Nanobody variants against a Campylobacterales peptidoglycan-binding-like domain

The target is a peptidoglycan binding-like domain-containing protein from Campylobacterales: MKQREAKVSFQALSMGESGTMVYIVQKILNTIGYELKEDGIFSFKTQKAVKEFQETKDTLLVDGIVGYKTMKAIDEMSSISQIDK

The starting nanobody binder, numbered sequentially along the chain: QVQLVESGGGSVQAGGSLRLSCAASGQLADFENIGWFRQAPGKEREGVAALLGSKRRPYYADSVKGRFTVSLDNAKNTVYLQMNSLKPEDTALYYCAASRRFHIRVLEPSVYDYWGQGTQVTVSA

Modelled complex:
Amino acid sequence: MKQREAKVSFQALSMGESGTMVYIVQKILNTIGYELKEDGIFSFKTQKAVKEFQETKDTLLVDGIVGYKTMKAIDEMSSISQIDK
Amino acid sequence: QVQLVESGGGSVQAGGSLRLSCAASGQLADFENIGWFRQAPGKEREGVAALLGSKRRPYYADSVKGRFTVSLDNAKNTVYLQMNSLKPEDTALYYCAASRRFHIRVLEPSVYDYWGQGTQVTVSA
């Protein structure tokens, strides 16, 4: 019997996808100043915001795809903004 | 506590150039947003140029694009604003600002926590 590691199956998010994780990404990006519609639809505007964010980090590829590294970086920047109270 | 000190201001004729410097007492590498702002008499403080993130992506107000360049020298812990082709409407008190918080609206003063005292730039016709 094998145990599964949840992190092995991280699903990247990109243009054309929709769902709860896209909604969460949009909401987190908005906490750091983007003005995205929080509709859970990974549209061109969401992709543009992701690319713009990636352009600010020397460790990220600018591909408009929210993979593990990009998601972690977005979450870290949002956390810094919230903790500074 | 971080202190920011601007220098390099002065008087220049239209078409001239100036380079502003902002020295920091703390490490600028710790700040996600570093920016230059200006305030002319009777006007609101406005963003001029900024650097964002570890890659220091530059942003500029439309009024200064192509004329001003913002840069950071990590070894000297100093941020610069190179101002070329100066116009009388660039006359203002110029401020350096920084924030540890990441925020994409880099030209909005409310994003910034630390401010310098300002250096005067006067551009005569």

All structures and binding outcomes here are computed, and none has been checked by experiment.

1. Does the binder attach better after Leu52Gln in CDR2? Prediction: No, far less well. Leu52 rests against the target's Thr56, whereas the glutamine variant has no reliable binding pose. A polar amide may be a poor substitute for a hydrophobic contact here, and the starting design remains the parent.

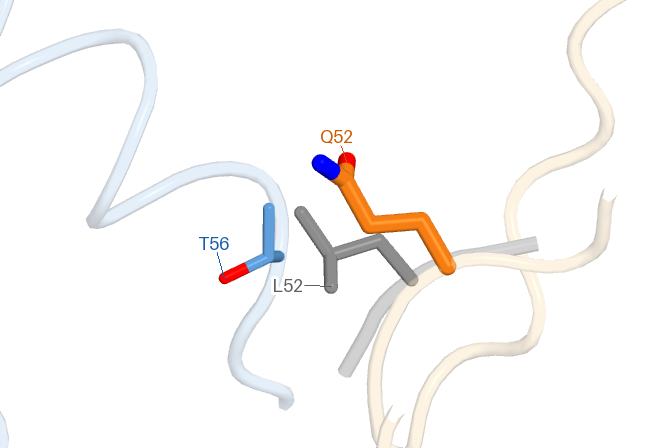
Leu52Gln beside target Thr56, with the old side chain gray, the new one orange and target residues blue. In every panel, a dashed line is a polar contact in that particular model; some don't hold up in repeat predictions, and the text doesn't count them.

2. Is binding better after Ser54Ala in CDR2, or not? Prediction: It is much worse. Ser54 hydrogen-bonds to the target's Asp58, including its backbone, and makes a main-chain bond with Thr56. Alanine lacks the hydroxyl, which probably explains why the variant finds no convincing fit.

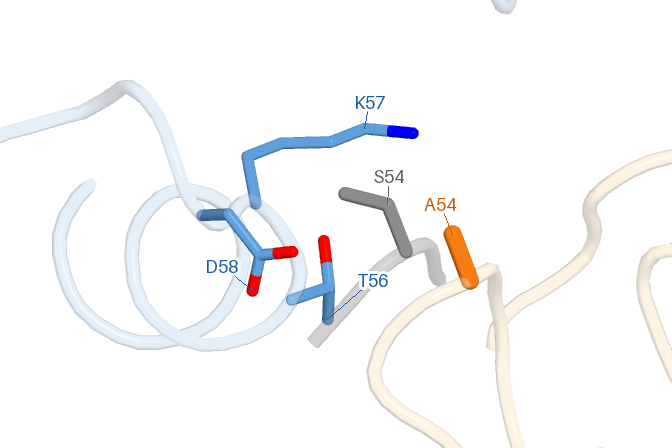
Ser54Ala with target Thr56, Lys57 and Asp58.

3. Does Leu52Phe leave binding unchanged? Prediction: No, binding drops sharply, and the model cannot place the binder with confidence. Phenylalanine is hydrophobic like leucine, so the spot against the target's Thr56 seems to demand a particular size and shape as well.

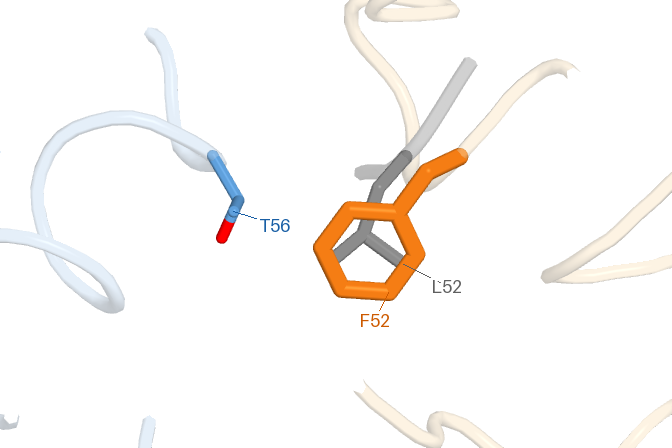
Leu52Phe beside target Thr56.

4. Where does the CDR2 variant Gly53Leu land relative to the parent? Prediction: Far below it, with no dependable pose. Gly53 only grazes the target's Thr56 and Lys57. There may be no room for leucine, or the loop may need a backbone conformation that glycine adopts more easily.

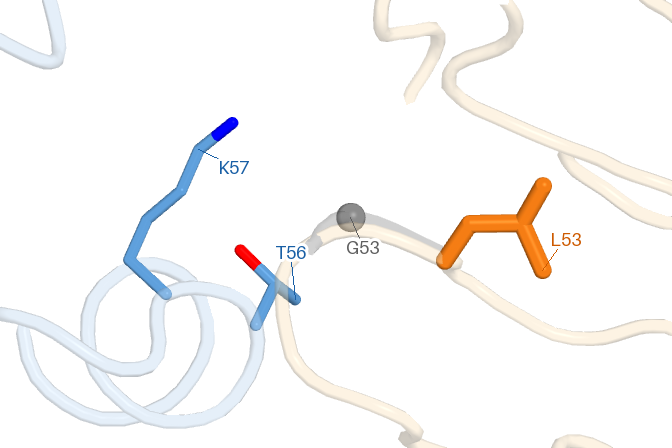
Gly53Leu laid onto the parent's pose, near target Thr56 and Lys57.

5. Does Arg105Lys in CDR3 make a better, worse or equivalent binder? Prediction: A better binder, which becomes the parent. Lysine keeps arginine's salt bridge and close contact with the target's Glu35 but gives up a hydrogen bond to the Gly33 backbone. That bond appears dispensable, although the contacts do not explain the gain.

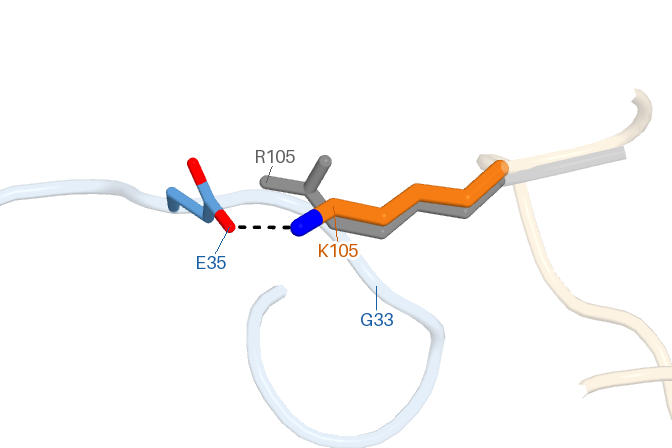
Arg105Lys with target Gly33 and Glu35.

6. Does the binder attach better after Arg100Phe, Phe102Trp and Ile104Tyr, all in CDR3? Prediction: No, far less well, and no credible complex emerges. In the parent, Arg100 only brushes the target's Ile80, but Phe102 nestles among Ile32, Phe53, Thr56, Lys57 and Met77. Binder Ile104 lies against target Gly33 and Tyr34, with a backbone hydrogen bond to Ile32. Larger rings may overcrowd these sites, though no single replacement can be blamed.

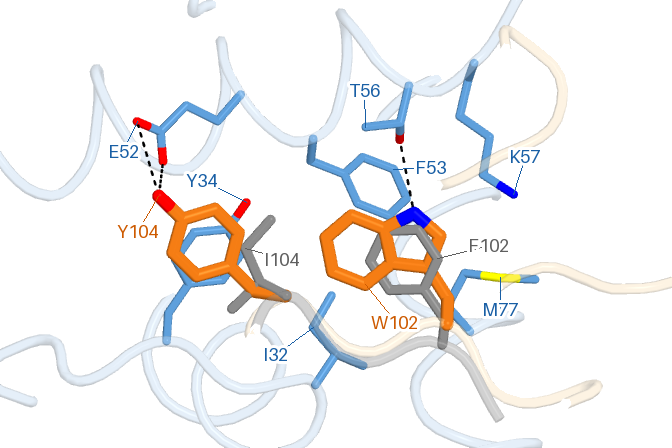
Phe102Trp and Ile104Tyr with target residues including Ile32, Tyr34, Phe53 and Met77.

7. Is binding better after Arg57Leu in CDR2 with Phe102Ile and Lys105Ile in CDR3, or not? Prediction: It is much worse, with no trustworthy pose. Aliphatic side chains cannot form the salt bridges that the binder's Arg57 and Lys105 make to the target's Glu55 and Glu35, and isoleucine lacks the broad ring of Phe102. Any of these losses could contribute.

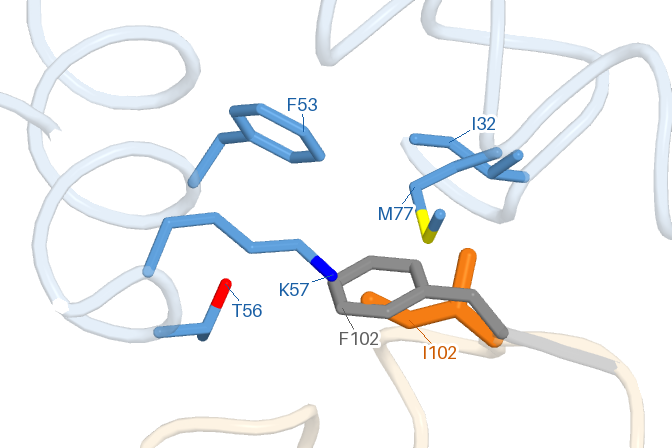
Phe102Ile laid onto the parent's pose, among target Ile32, Phe53, Thr56, Lys57 and Met77.

8. Does combining Glu32Leu in CDR1 with Gly53His and Arg57His in CDR2 leave binding unchanged? Prediction: No, it falls steeply, and the binder's placement becomes uncertain. The binder's Glu32 pairs with target Lys57 and touches Met77, while its Arg57 pairs with target Glu55. Leucine and a mostly neutral histidine are unlikely to preserve those charge pairs, and position 53 again gains bulk. Their separate effects are unresolved.

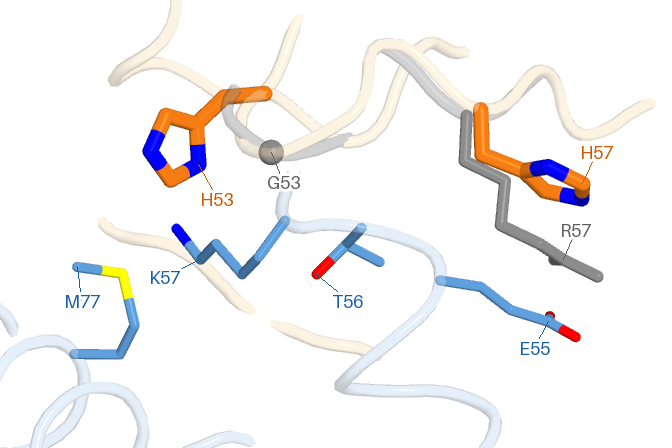
Arg57His and Gly53His laid onto the parent's pose, near target Glu55, Thr56, Lys57 and Met77.

9. Where does the CDR3 variant His103Asn land relative to the parent? Prediction: Above it, and the replacement is kept. Histidine presses against the target's Ile32 and Gly33, while the smaller asparagine only skims them. Close contact here seems unnecessary, but the contacts leave the improvement unexplained.

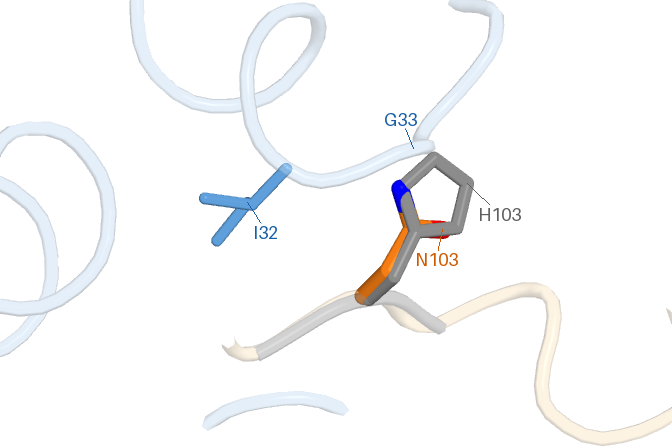
His103Asn beside target Ile32 and Gly33.

10. Is the CDR2 variant Lys55Arg a better, worse or equivalent binder? Prediction: About equivalent, so lysine stays. Both residues make a main-chain hydrogen bond with the target's Thr56 and lie along Thr56, Lys57 and Asp58. Arginine adds hydrogen bonds to the target backbone at Glu55, Lys57 and Leu60, perhaps offset by the cost of shedding water and immobilizing a flexible side chain.

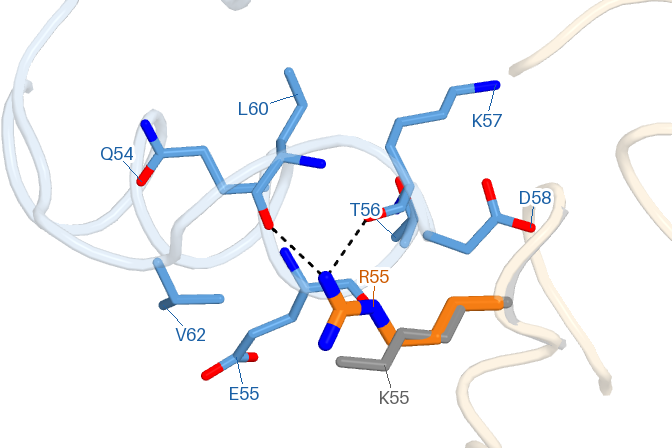
Lys55Arg with target residues including Glu55, Thr56, Lys57, Asp58 and Leu60.

11. Does the binder attach better after Phe102Leu, Asn103Leu and Asp113Val in CDR3? Prediction: No, far less well. Leu102 still meets the target's Thr56 and Met77 but loses Ile32, Phe53 and Lys57. Binder Leu103 leans on Ile32, and position 113 has no stable contact before or after. Elsewhere, the binder's Arg101 gains a hydrogen bond to the target's Thr31 backbone but leaves Ile80, and its Arg57 and Lys105 lose packing against their glutamate partners. An underfilled site at 102 is a plausible cause, though it is not isolated.

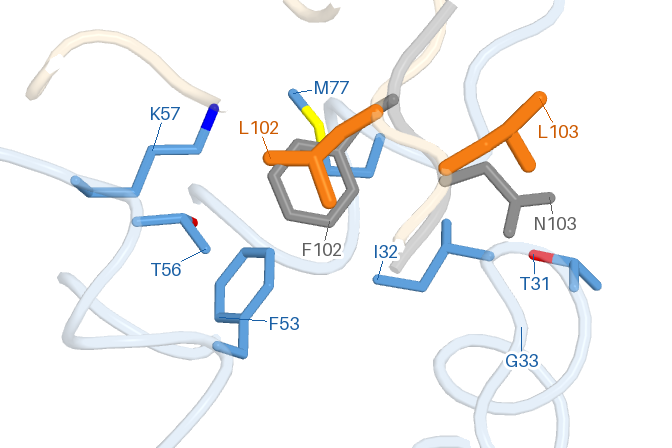
Phe102Leu and Asn103Leu with target residues including Ile32, Phe53, Thr56 and Met77.

12. Is binding better after Arg56Lys in CDR2 with Arg100Tyr and Ile104Ala in CDR3, or not? Prediction: Better, yes, and all three pass into the parent. Position 56 has no lasting target contact either way, and Tyr100 gives up arginine's faint touch on target Ile80. Ala104 keeps the backbone bond to target Ile32 and the contacts with Gly33 and Tyr34, while binder Phe102 now reaches Tyr34 too. A smaller residue at 104 may let the loop settle, but the credit cannot be assigned to it alone.

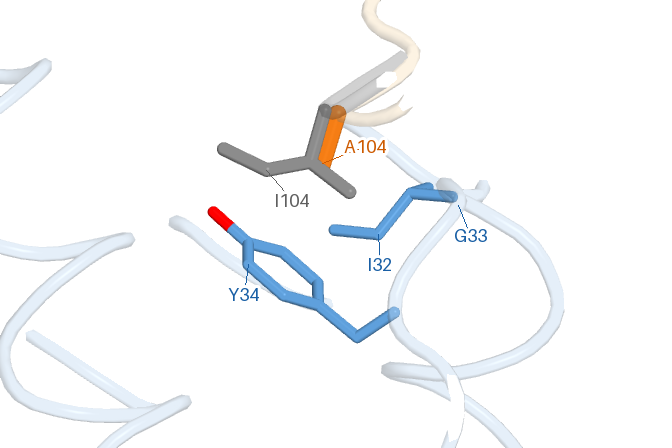
Ile104Ala with target Ile32, Gly33 and Tyr34.

13. Does the reversion Tyr100Arg leave binding unchanged? Prediction: Yes, essentially, so tyrosine stays. Arginine regains only a glancing contact with the target's Ile80. This suggests that the previous gain comes from Arg56Lys, Ile104Ala or both.

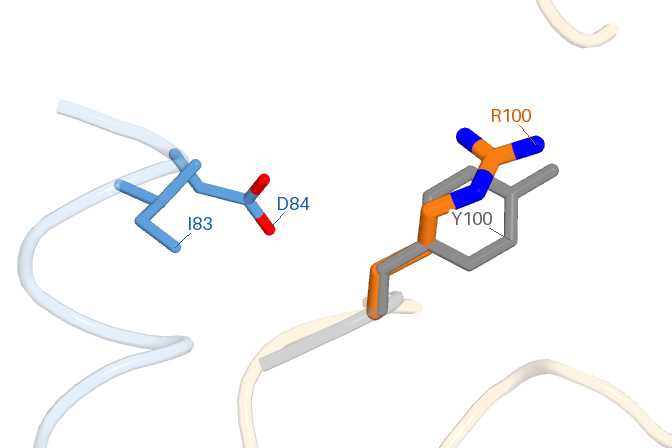
Tyr100Arg with target Ile83 and Asp84.

14. Where does the CDR3 variant Ala104Pro land relative to the parent? Prediction: Below it. Proline still sits against the target's Gly33 and Tyr34, but the backbone hydrogen bond to Ile32 disappears, as does binder Lys105's contact with Gly33. Proline has no backbone NH to donate and stiffens the loop, which likely accounts for the decline.

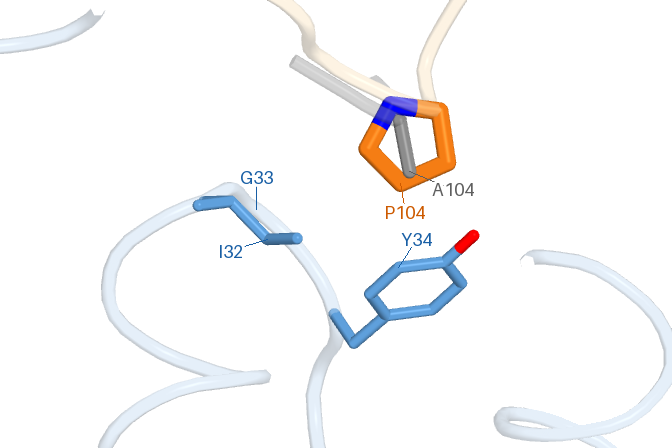
Ala104Pro with target Ile32, Gly33 and Tyr34.

15. Do Gly53Leu in CDR2 and Tyr100His and Asn103Ser in CDR3 make a better, worse or equivalent binder? Prediction: A much worse binder, with no settled pose. In the parent, Tyr100 has no regular target contact, and Asn103 lightly touches target Thr31, Ile32 and Gly33. Gly53Leu is the likeliest cause, since it is severely damaging by itself in variant 4.

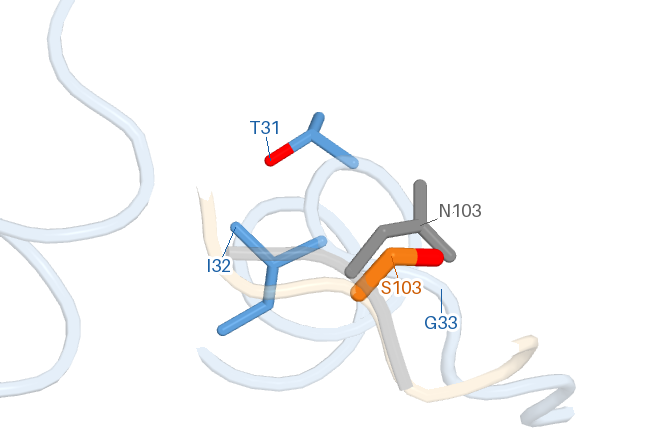
Asn103Ser laid onto the parent's pose, near target Thr31, Ile32 and Gly33.

16. Does the binder attach better after Gly53Thr and Tyr59Phe in CDR2 with Tyr100His in CDR3? Prediction: No, far less well, and no reliable arrangement is found. Binder Tyr59, which loses its hydroxyl, only grazes target Thr56, and Tyr100 has no contact to lose. Suspicion falls on adding a branched side chain at 53, near target Thr56 and Lys57, although the other replacements are not cleared.

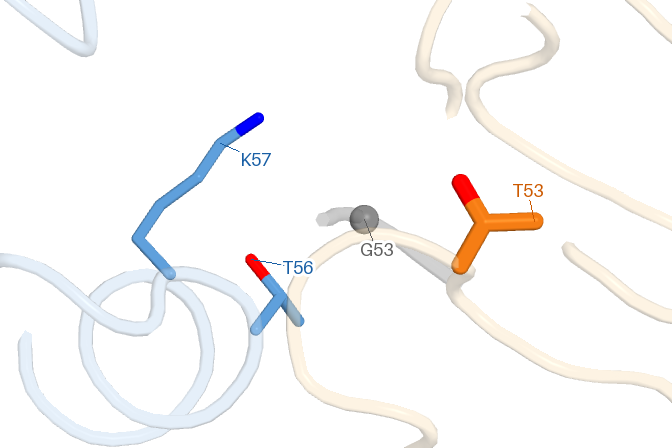
Gly53Thr laid onto the parent's pose, near target Thr56 and Lys57.

17. Is binding better after Tyr100Phe in CDR3, or not? Prediction: Not better; it is about the same, and the parent stands. Phenylalanine just reaches the target's Ile80, where tyrosine makes no persistent contact. With arginine also performing similarly, this position appears peripheral.

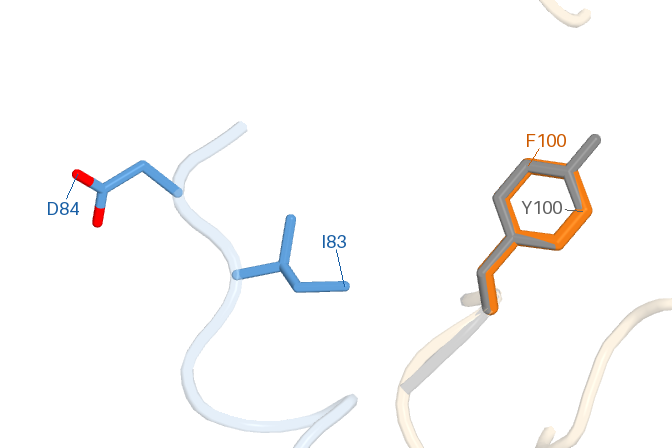
Tyr100Phe with target Ile83 and Asp84.

The best design is variant 12, which carries Arg56Lys, Arg100Tyr, His103Asn, Ile104Ala and Arg105Lys. It has a confidently modelled interface and is predicted to bind far better than the start: QVQLVESGGGSVQAGGSLRLSCAASGQLADFENIGWFRQAPGKEREGVAALLGSKKRPYYADSVKGRFTVSLDNAKNTVYLQMNSLKPEDTALYYCAASYRFNAKVLEPSVYDYWGQGTQVTVSA

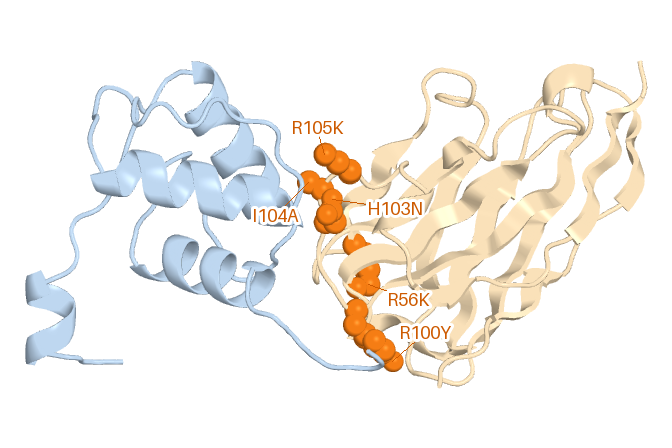
The final complex, with the target pale blue, the binder pale orange and side chains that differ from the start as orange spheres.

What does this target want from a binder? In CDR3, the predictions favor phenylalanine at 102, among the target's Ile32, Tyr34, Phe53, Thr56, Lys57 and Met77, though its alternatives appear only in combinations. They favor asparagine over histidine at 103, and alanine suffices at 104, where the backbone bonds to target Ile32. In CDR2, around the target's Thr56 to Asp58, they favor leucine at 52, glycine at 53, serine's hydroxyl at 54, and either lysine or arginine at 55.

Complementary charges complete the modelled interface: binder Glu32 with target Lys57, binder Arg57 with target Glu55, and binder Lys105, preferred over arginine, with target Glu35. The binder's Asp113 also pairs with target Lys85, which lies close to the like-charged binder Arg101. Position 100 accepts arginine, tyrosine or phenylalanine. The predictions argue against glutamine or phenylalanine at 52, bulk at 53, alanine at 54 and proline at 104, and suggest caution in resizing Phe102 or removing the salt bridges.